Designing an antibody Fv against a Pseudomonas EAL domain-containing protein

The target, a Pseudomonas EAL domain-containing protein, has this sequence: MSRDGKDTVYCNIQMPLPQGRELLQLVAELRESGKHFALDSVLNEMQHELISSIEFVEEQLSGVGG

The starting Fv, numbered sequentially along each chain, is: VH: QVQLVQSGAEVKKPGASVKVSCKASGYTFSSGLISWVRQAPGQGIEWMGWIIFRFGVTNYAQKVQGRVTMTTDRSTSTAYMDLRSLRSDDTAVYYCARNVLKRDGGGRSLYTDNVWGQGTTVTVSS VL: DVVMTQSPLSLPVTLGQPASISCRSSQSLLEFNGNQYLNWFQQRPGQSPRRLIYKVSNRDSGVPDRFSGSGSGTDFTLKISRVEAEDVGFYYCMQDLHYPYTFGGGTKVEIK

All structures here are modeled, so every effect on binding is a prediction and not a measurement.

In the first round, if heavy-chain F55L and Y111F are applied together, binding is predicted to stay about flat. Phe55 lies against target Leu24, Ile54, Glu55 and Glu58, whereas the smaller leucine reaches only Ile54. Phe111 rests on target His48 but lacks the hydroxyl that hydrogen-bonded to it. The starting design remains the current lead.

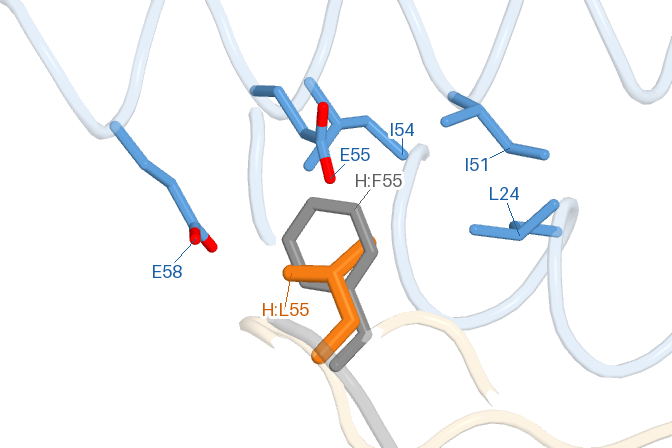
Heavy-chain F55L near target Leu24, Ile54, Glu55 and Glu58, with the old side chain gray, the new one orange and target residues blue. In every panel, a dashed line is a polar contact in that particular model; the description keeps to bonds found in a majority of the models.

In this model, heavy-chain I52V with light-chain N33K appears to leave the binder no better or worse at binding. Valine, one carbon shorter than isoleucine, keeps target Ile51 but loses Leu24. Lys33 turns a hydrogen bond with target Glu45 into a salt bridge. The pair is set aside.

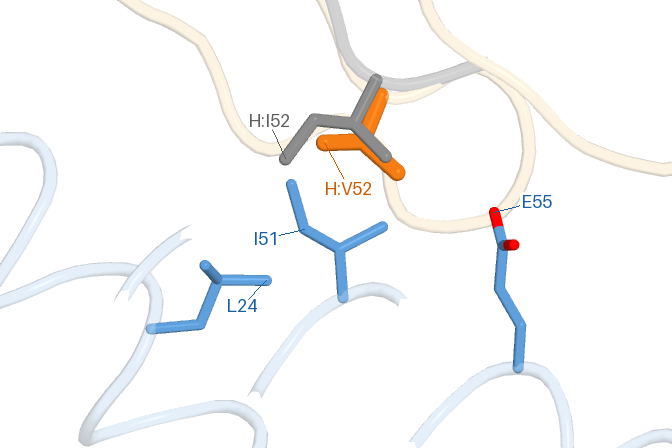
Heavy-chain I52V near target Leu24, Ile51 and Glu55.

Incorporating light-chain N33K alone is predicted to leave affinity about the same. The salt bridge to target Glu45 forms again, while light-chain Leu97 slips off target Asn44. Exchanging one polar contact for another may gain little, since charged groups must shed water to pair. The current lead stays.

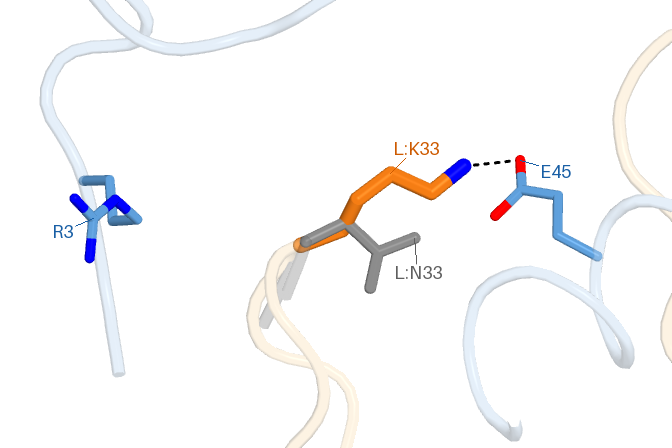
Light-chain N33K near target Arg3 and Glu45.

Carrying heavy-chain R103D and light-chain Y101R, the modeled complex appears far less stable than the current lead. No reliable binding position emerges. Arg103 had paired with target Glu49, which an aspartate would likely repel, and Tyr101 had grazed target Arg31, an unpromising neighbor for another arginine. Either could be responsible, and both are dropped.

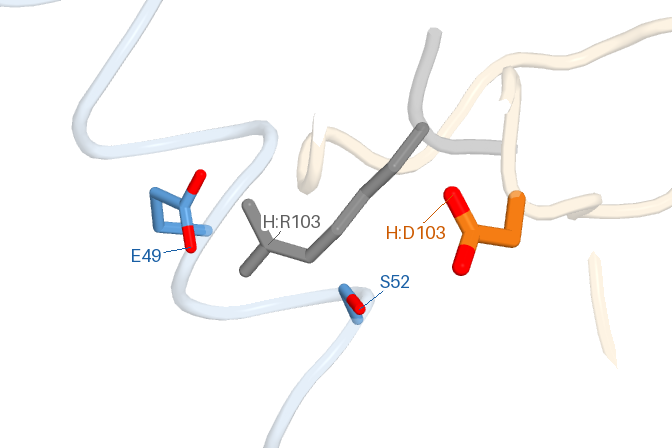
Heavy-chain R103D near target Glu49 and Ser52.

Versus the current lead, heavy-chain S109Y is predicted to bind about equally well. Serine only brushes target His48 and Glu49, while tyrosine covers both, reaches Ser52 and hydrogen-bonds to Glu49. Light-chain Tyr99 loses its hydrogen bond to target Gln47, perhaps offsetting the gain. The replacement is not kept.

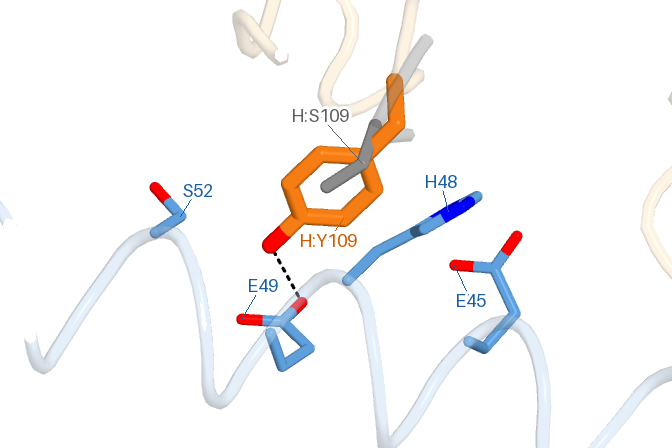
Heavy-chain S109Y near target His48, Glu49 and Ser52.

If heavy-chain T58M and light-chain E31K are applied, predicted binding falls sharply. Thr58 had been at the margin of target Ala28 and Glu32, and Glu31 had rested on target Ser41 and Glu45. Lysine might seem a better neighbor for Glu45, yet the model cannot place this binder with confidence. The blame cannot be divided, and both are discarded.

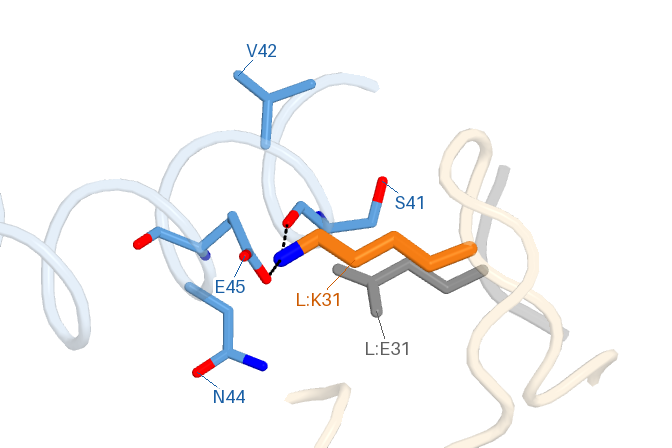
Light-chain E31K near target Ser41, Asn44 and Glu45.

In this model, light-chain H98T appears to leave the binder much worse at binding. His98, in the third light-chain loop, lies against target Phe37 and Asp40 and hydrogen-bonds to the aspartate. With threonine, no dependable complex emerges, suggesting that a short, branched side chain cannot replace the ring. Histidine stays.

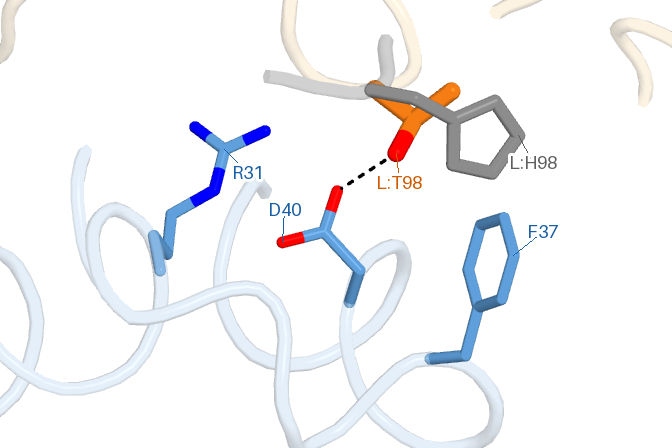
Light-chain H98T near target Arg31, Phe37 and Asp40.

Incorporating heavy-chain N114E is predicted to boost affinity. Neither residue at this position in the third heavy-chain loop makes steady contact with the target. Elsewhere, light-chain Phe32 gains target Arg3, while other contacts fade, including heavy-chain Phe55 on target Glu58. These shifts do not explain the gain, which may be indirect. This design becomes the current lead.

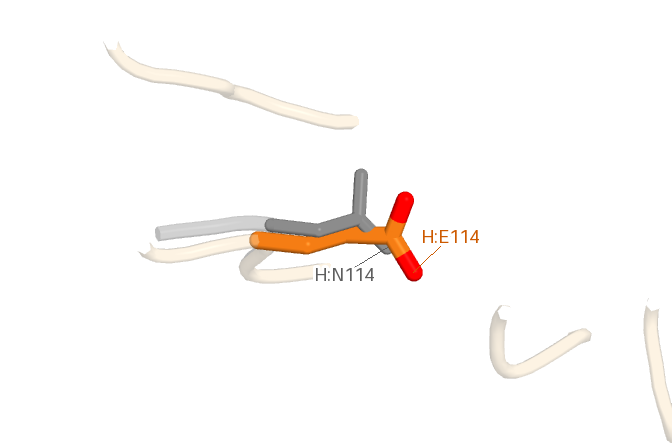
Heavy-chain N114E, with no target residue close enough to draw.

Carrying heavy-chain F55L as its only new replacement, the modeled complex appears less stable than the current lead. Phe55 here spans target Arg21, Leu24, Ile54 and Glu55, but leucine holds only Ile54, and light-chain Phe32 loses target Arg3. In this setting leucine seems to fit the patch less well, and it is not adopted.

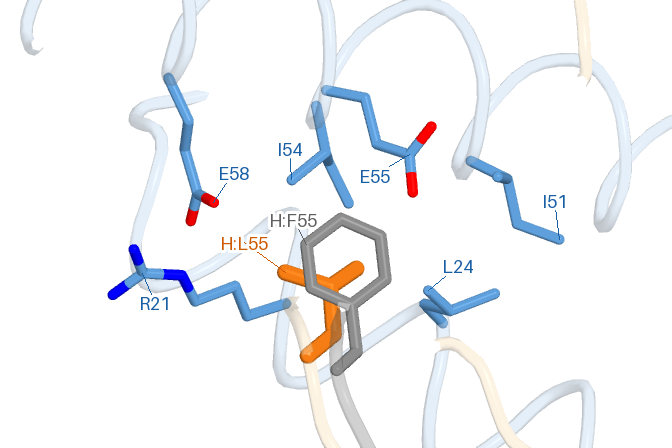
Heavy-chain F55L near target Arg21, Leu24, Ile54 and Glu55.

Versus the current lead, heavy-chain I52V together with F55L is predicted to bind better. Val52 keeps target Ile51, Leu55 touches Ile54 and Glu55, and both give up Leu24. Light-chain Glu31 also no longer sits close to the like charge of target Glu45. Since F55L alone hurt this same design, these neighbors in the second heavy-chain loop may work jointly, perhaps letting the Fv settle differently. Both are carried forward.

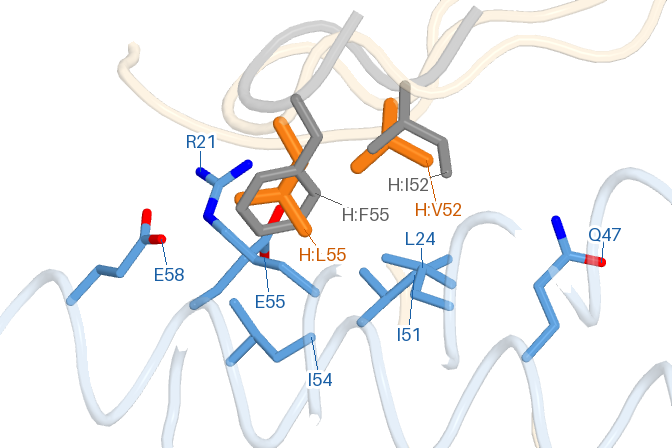
Heavy-chain I52V and F55L near target Leu24, Ile51, Ile54 and Glu55.

If heavy-chain S31A and light-chain N33K are applied, binding is expected to go down. Ala31, like serine, only skims target Glu55, and Lys33 forms its salt bridge with target Glu45. However, heavy-chain Arg54 and Leu55 lose their packing on Glu55, and heavy-chain Ser109 loses a hydrogen bond to target His48. The bridge apparently cannot compensate, and the current lead stands.

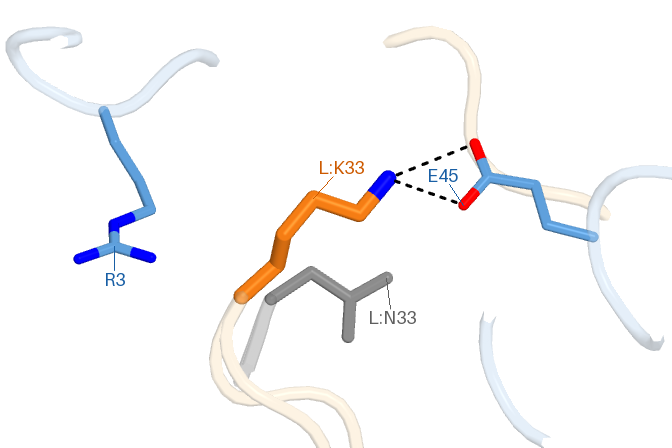
Light-chain N33K near target Arg3 and Glu45.

In this model, heavy-chain L55I appears to leave the binder worse at binding. Isoleucine keeps target Ile54, trades Glu55 for Leu24 and makes a backbone hydrogen bond to Arg21. Meanwhile heavy-chain Arg54 loses a salt bridge to target Glu59, and light-chain Glu31 again approaches target Glu45. Branching nearer the backbone may shift the whole fit, so leucine is retained.

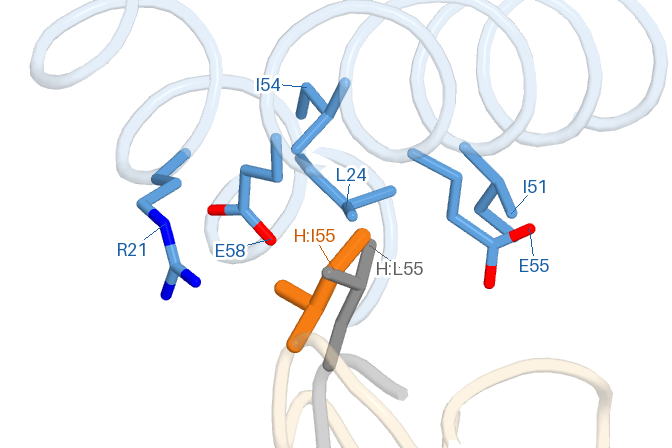
Heavy-chain L55I near target Arg21, Leu24, Ile54 and Glu55.

Incorporating heavy-chain L101E and G107R is predicted to reduce affinity. Leu101 had nestled against target His48 and Ile51, and Gly107 had grazed target Glu45, but neither new residue makes steady contact. Heavy-chain Arg103 also loses its bridge to target Glu49. A charge on a largely nonpolar patch is a plausible cause, though it is not tested alone. Neither replacement is kept.

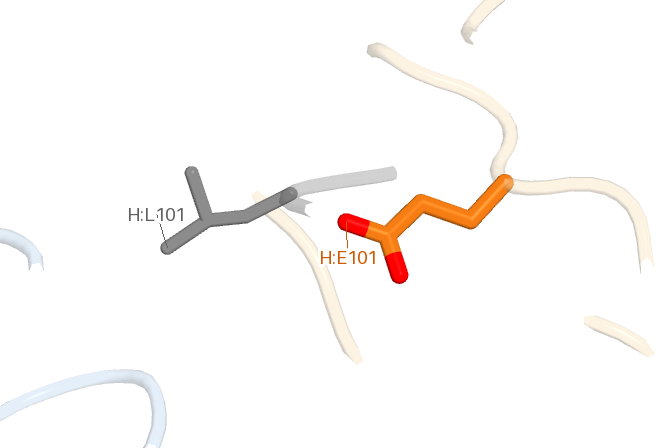
Heavy-chain L101E, with the old binder laid onto the new pose and no target residue close enough to draw.

Carrying light-chain Y99R, the modeled complex appears far less stable than the current lead. Tyr99 lies along target Arg31 and hydrogen-bonds to it. Arginine still touches Arg31 and bonds to target Gln47, but sets positive charge beside positive charge, a likely source of the loss. Heavy-chain Asn59 also loses Gln47, and heavy-chain Leu101 loses target His48. Tyrosine stays.

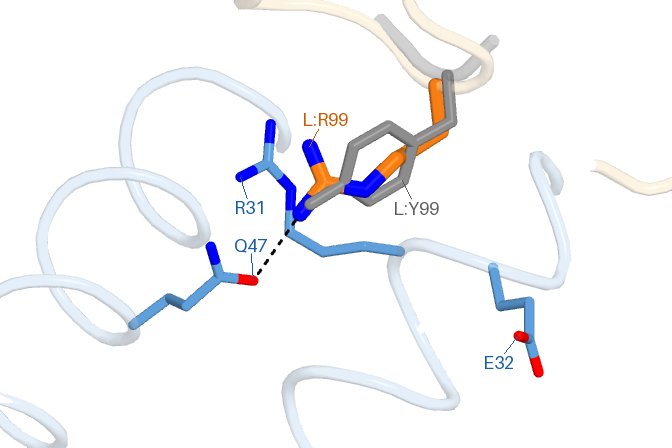
Light-chain Y99R near target Arg31, Glu32 and Gln47.

Versus the current lead, heavy-chain S109L with light-chain N33K is predicted to bind better. Leu109 gives up serine's hydrogen bond to target His48 but spreads over His48, Glu49 and Ser52, while Lys33 pairs with target Glu45. N33K has not helped before, which points toward leucine, though S109L is not tested alone. Tyrosine covered the same residues in an earlier design without benefit, so coverage seems insufficient by itself. Both replacements join the current lead.

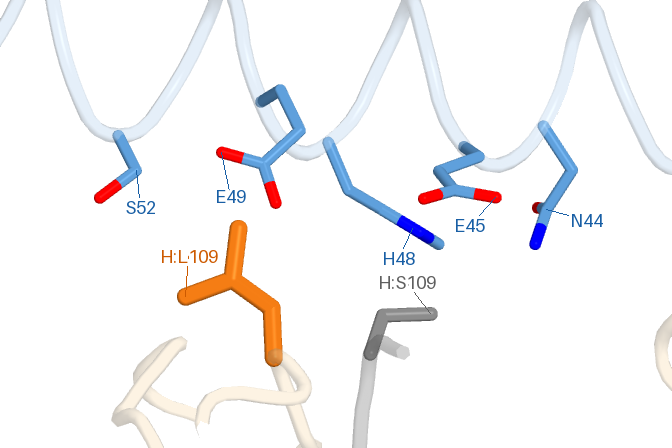
Heavy-chain S109L near target His48, Glu49 and Ser52.

If heavy-chain G32V and light-chain H98V are applied, predicted binding goes down. Val32 loses glycine's faint contact with target Glu55. Val98 still touches target Asp40 but has neither the hydrogen bond nor the contact with Phe37, which light-chain Gln27 also loses. This agrees with the threonine result, although G32V may contribute. Both are rejected.

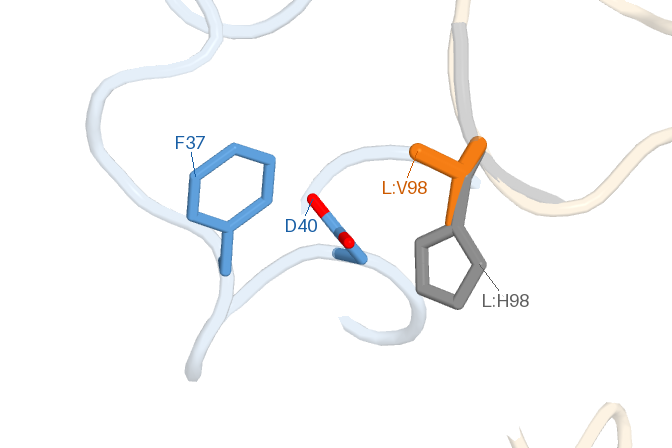
Light-chain H98V near target Phe37 and Asp40.

In this model, heavy-chain L55M with L109M appears to leave the binder worse at binding. Met55 adds target Leu24 and Ile51 to leucine's contacts, while Met109 keeps His48 but releases Glu49 and Ser52. That loss, or the cost of ordering flexible methionines, may outweigh the added packing. The leucines remain.

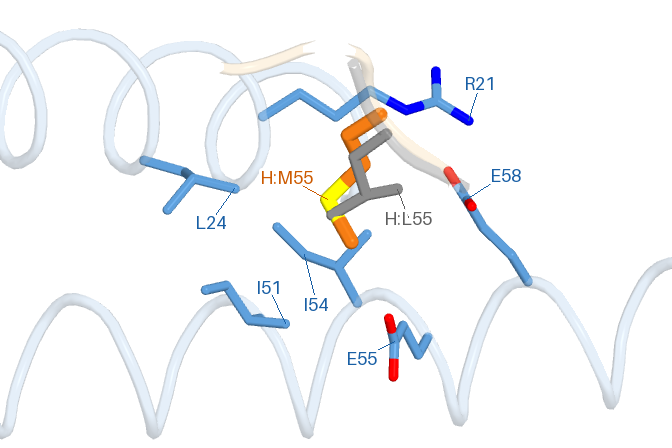
Heavy-chain L55M near target Leu24, Ile51, Ile54 and Glu55.

Incorporating heavy-chain L55N and light-chain L97Y is predicted to reduce affinity greatly. The model finds no convincing arrangement for the complex. Polar asparagine may suit target Ile54 poorly, and tyrosine may be too bulky where Leu97 had rested on target Ser41, its backbone bonded to Arg31. Their effects cannot be separated, and neither is kept.

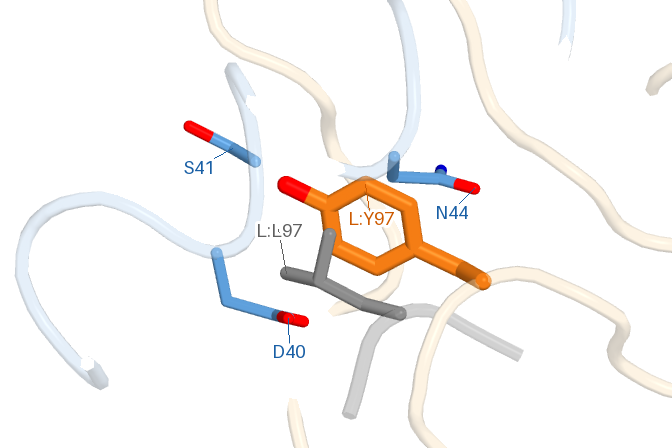
Light-chain L97Y near target Asp40, Ser41 and Asn44.

The best design carries heavy-chain I52V, F55L, S109L and N114E and light-chain N33K. Its interface is confidently modeled, and it is predicted to bind far better than the starting Fv.

Its sequence is: VH: QVQLVQSGAEVKKPGASVKVSCKASGYTFSSGLISWVRQAPGQGIEWMGWIVFRLGVTNYAQKVQGRVTMTTDRSTSTAYMDLRSLRSDDTAVYYCARNVLKRDGGGRLLYTDEVWGQGTTVTVSS VL: DVVMTQSPLSLPVTLGQPASISCRSSQSLLEFKGNQYLNWFQQRPGQSPRRLIYKVSNRDSGVPDRFSGSGSGTDFTLKISRVEAEDVGFYYCMQDLHYPYTFGGGTKVEIK

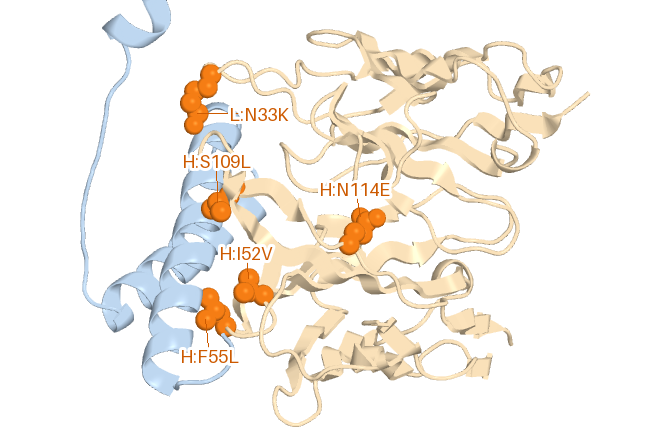
The whole final complex, with the target pale blue, the binder pale orange and side chains that differ from the start as orange spheres.

Against this largely helical site, the predictions favor nonpolar heavy-chain side chains over target Leu24, His48, Ile51 and Ile54: Trp50, Val57, Leu101, Leu109, and Val52 paired with Leu55. Around them, heavy-chain Arg54 and Arg103 and light-chain Lys33 meet target Glu58, Glu49 and Glu45, and heavy-chain Asn59 hydrogen-bonds to target Gln47. Heavy-chain Glu114 is favored without steady target contact.

The clearest preferences lie in the light chain, where the predictions favor His98 against target Phe37 and Asp40, and Tyr99 against target Arg31. They argue against short, branched residues at light-chain 98, positive charge beside target Arg31 and isoleucine at heavy-chain 55. Less certainly, because they come only in pairs, acids at heavy-chain 101 or 103 and lysine at light-chain 31 are also disfavored. An extra contact or salt bridge does not by itself improve predicted binding here, so each replacement is best judged alongside its neighbors.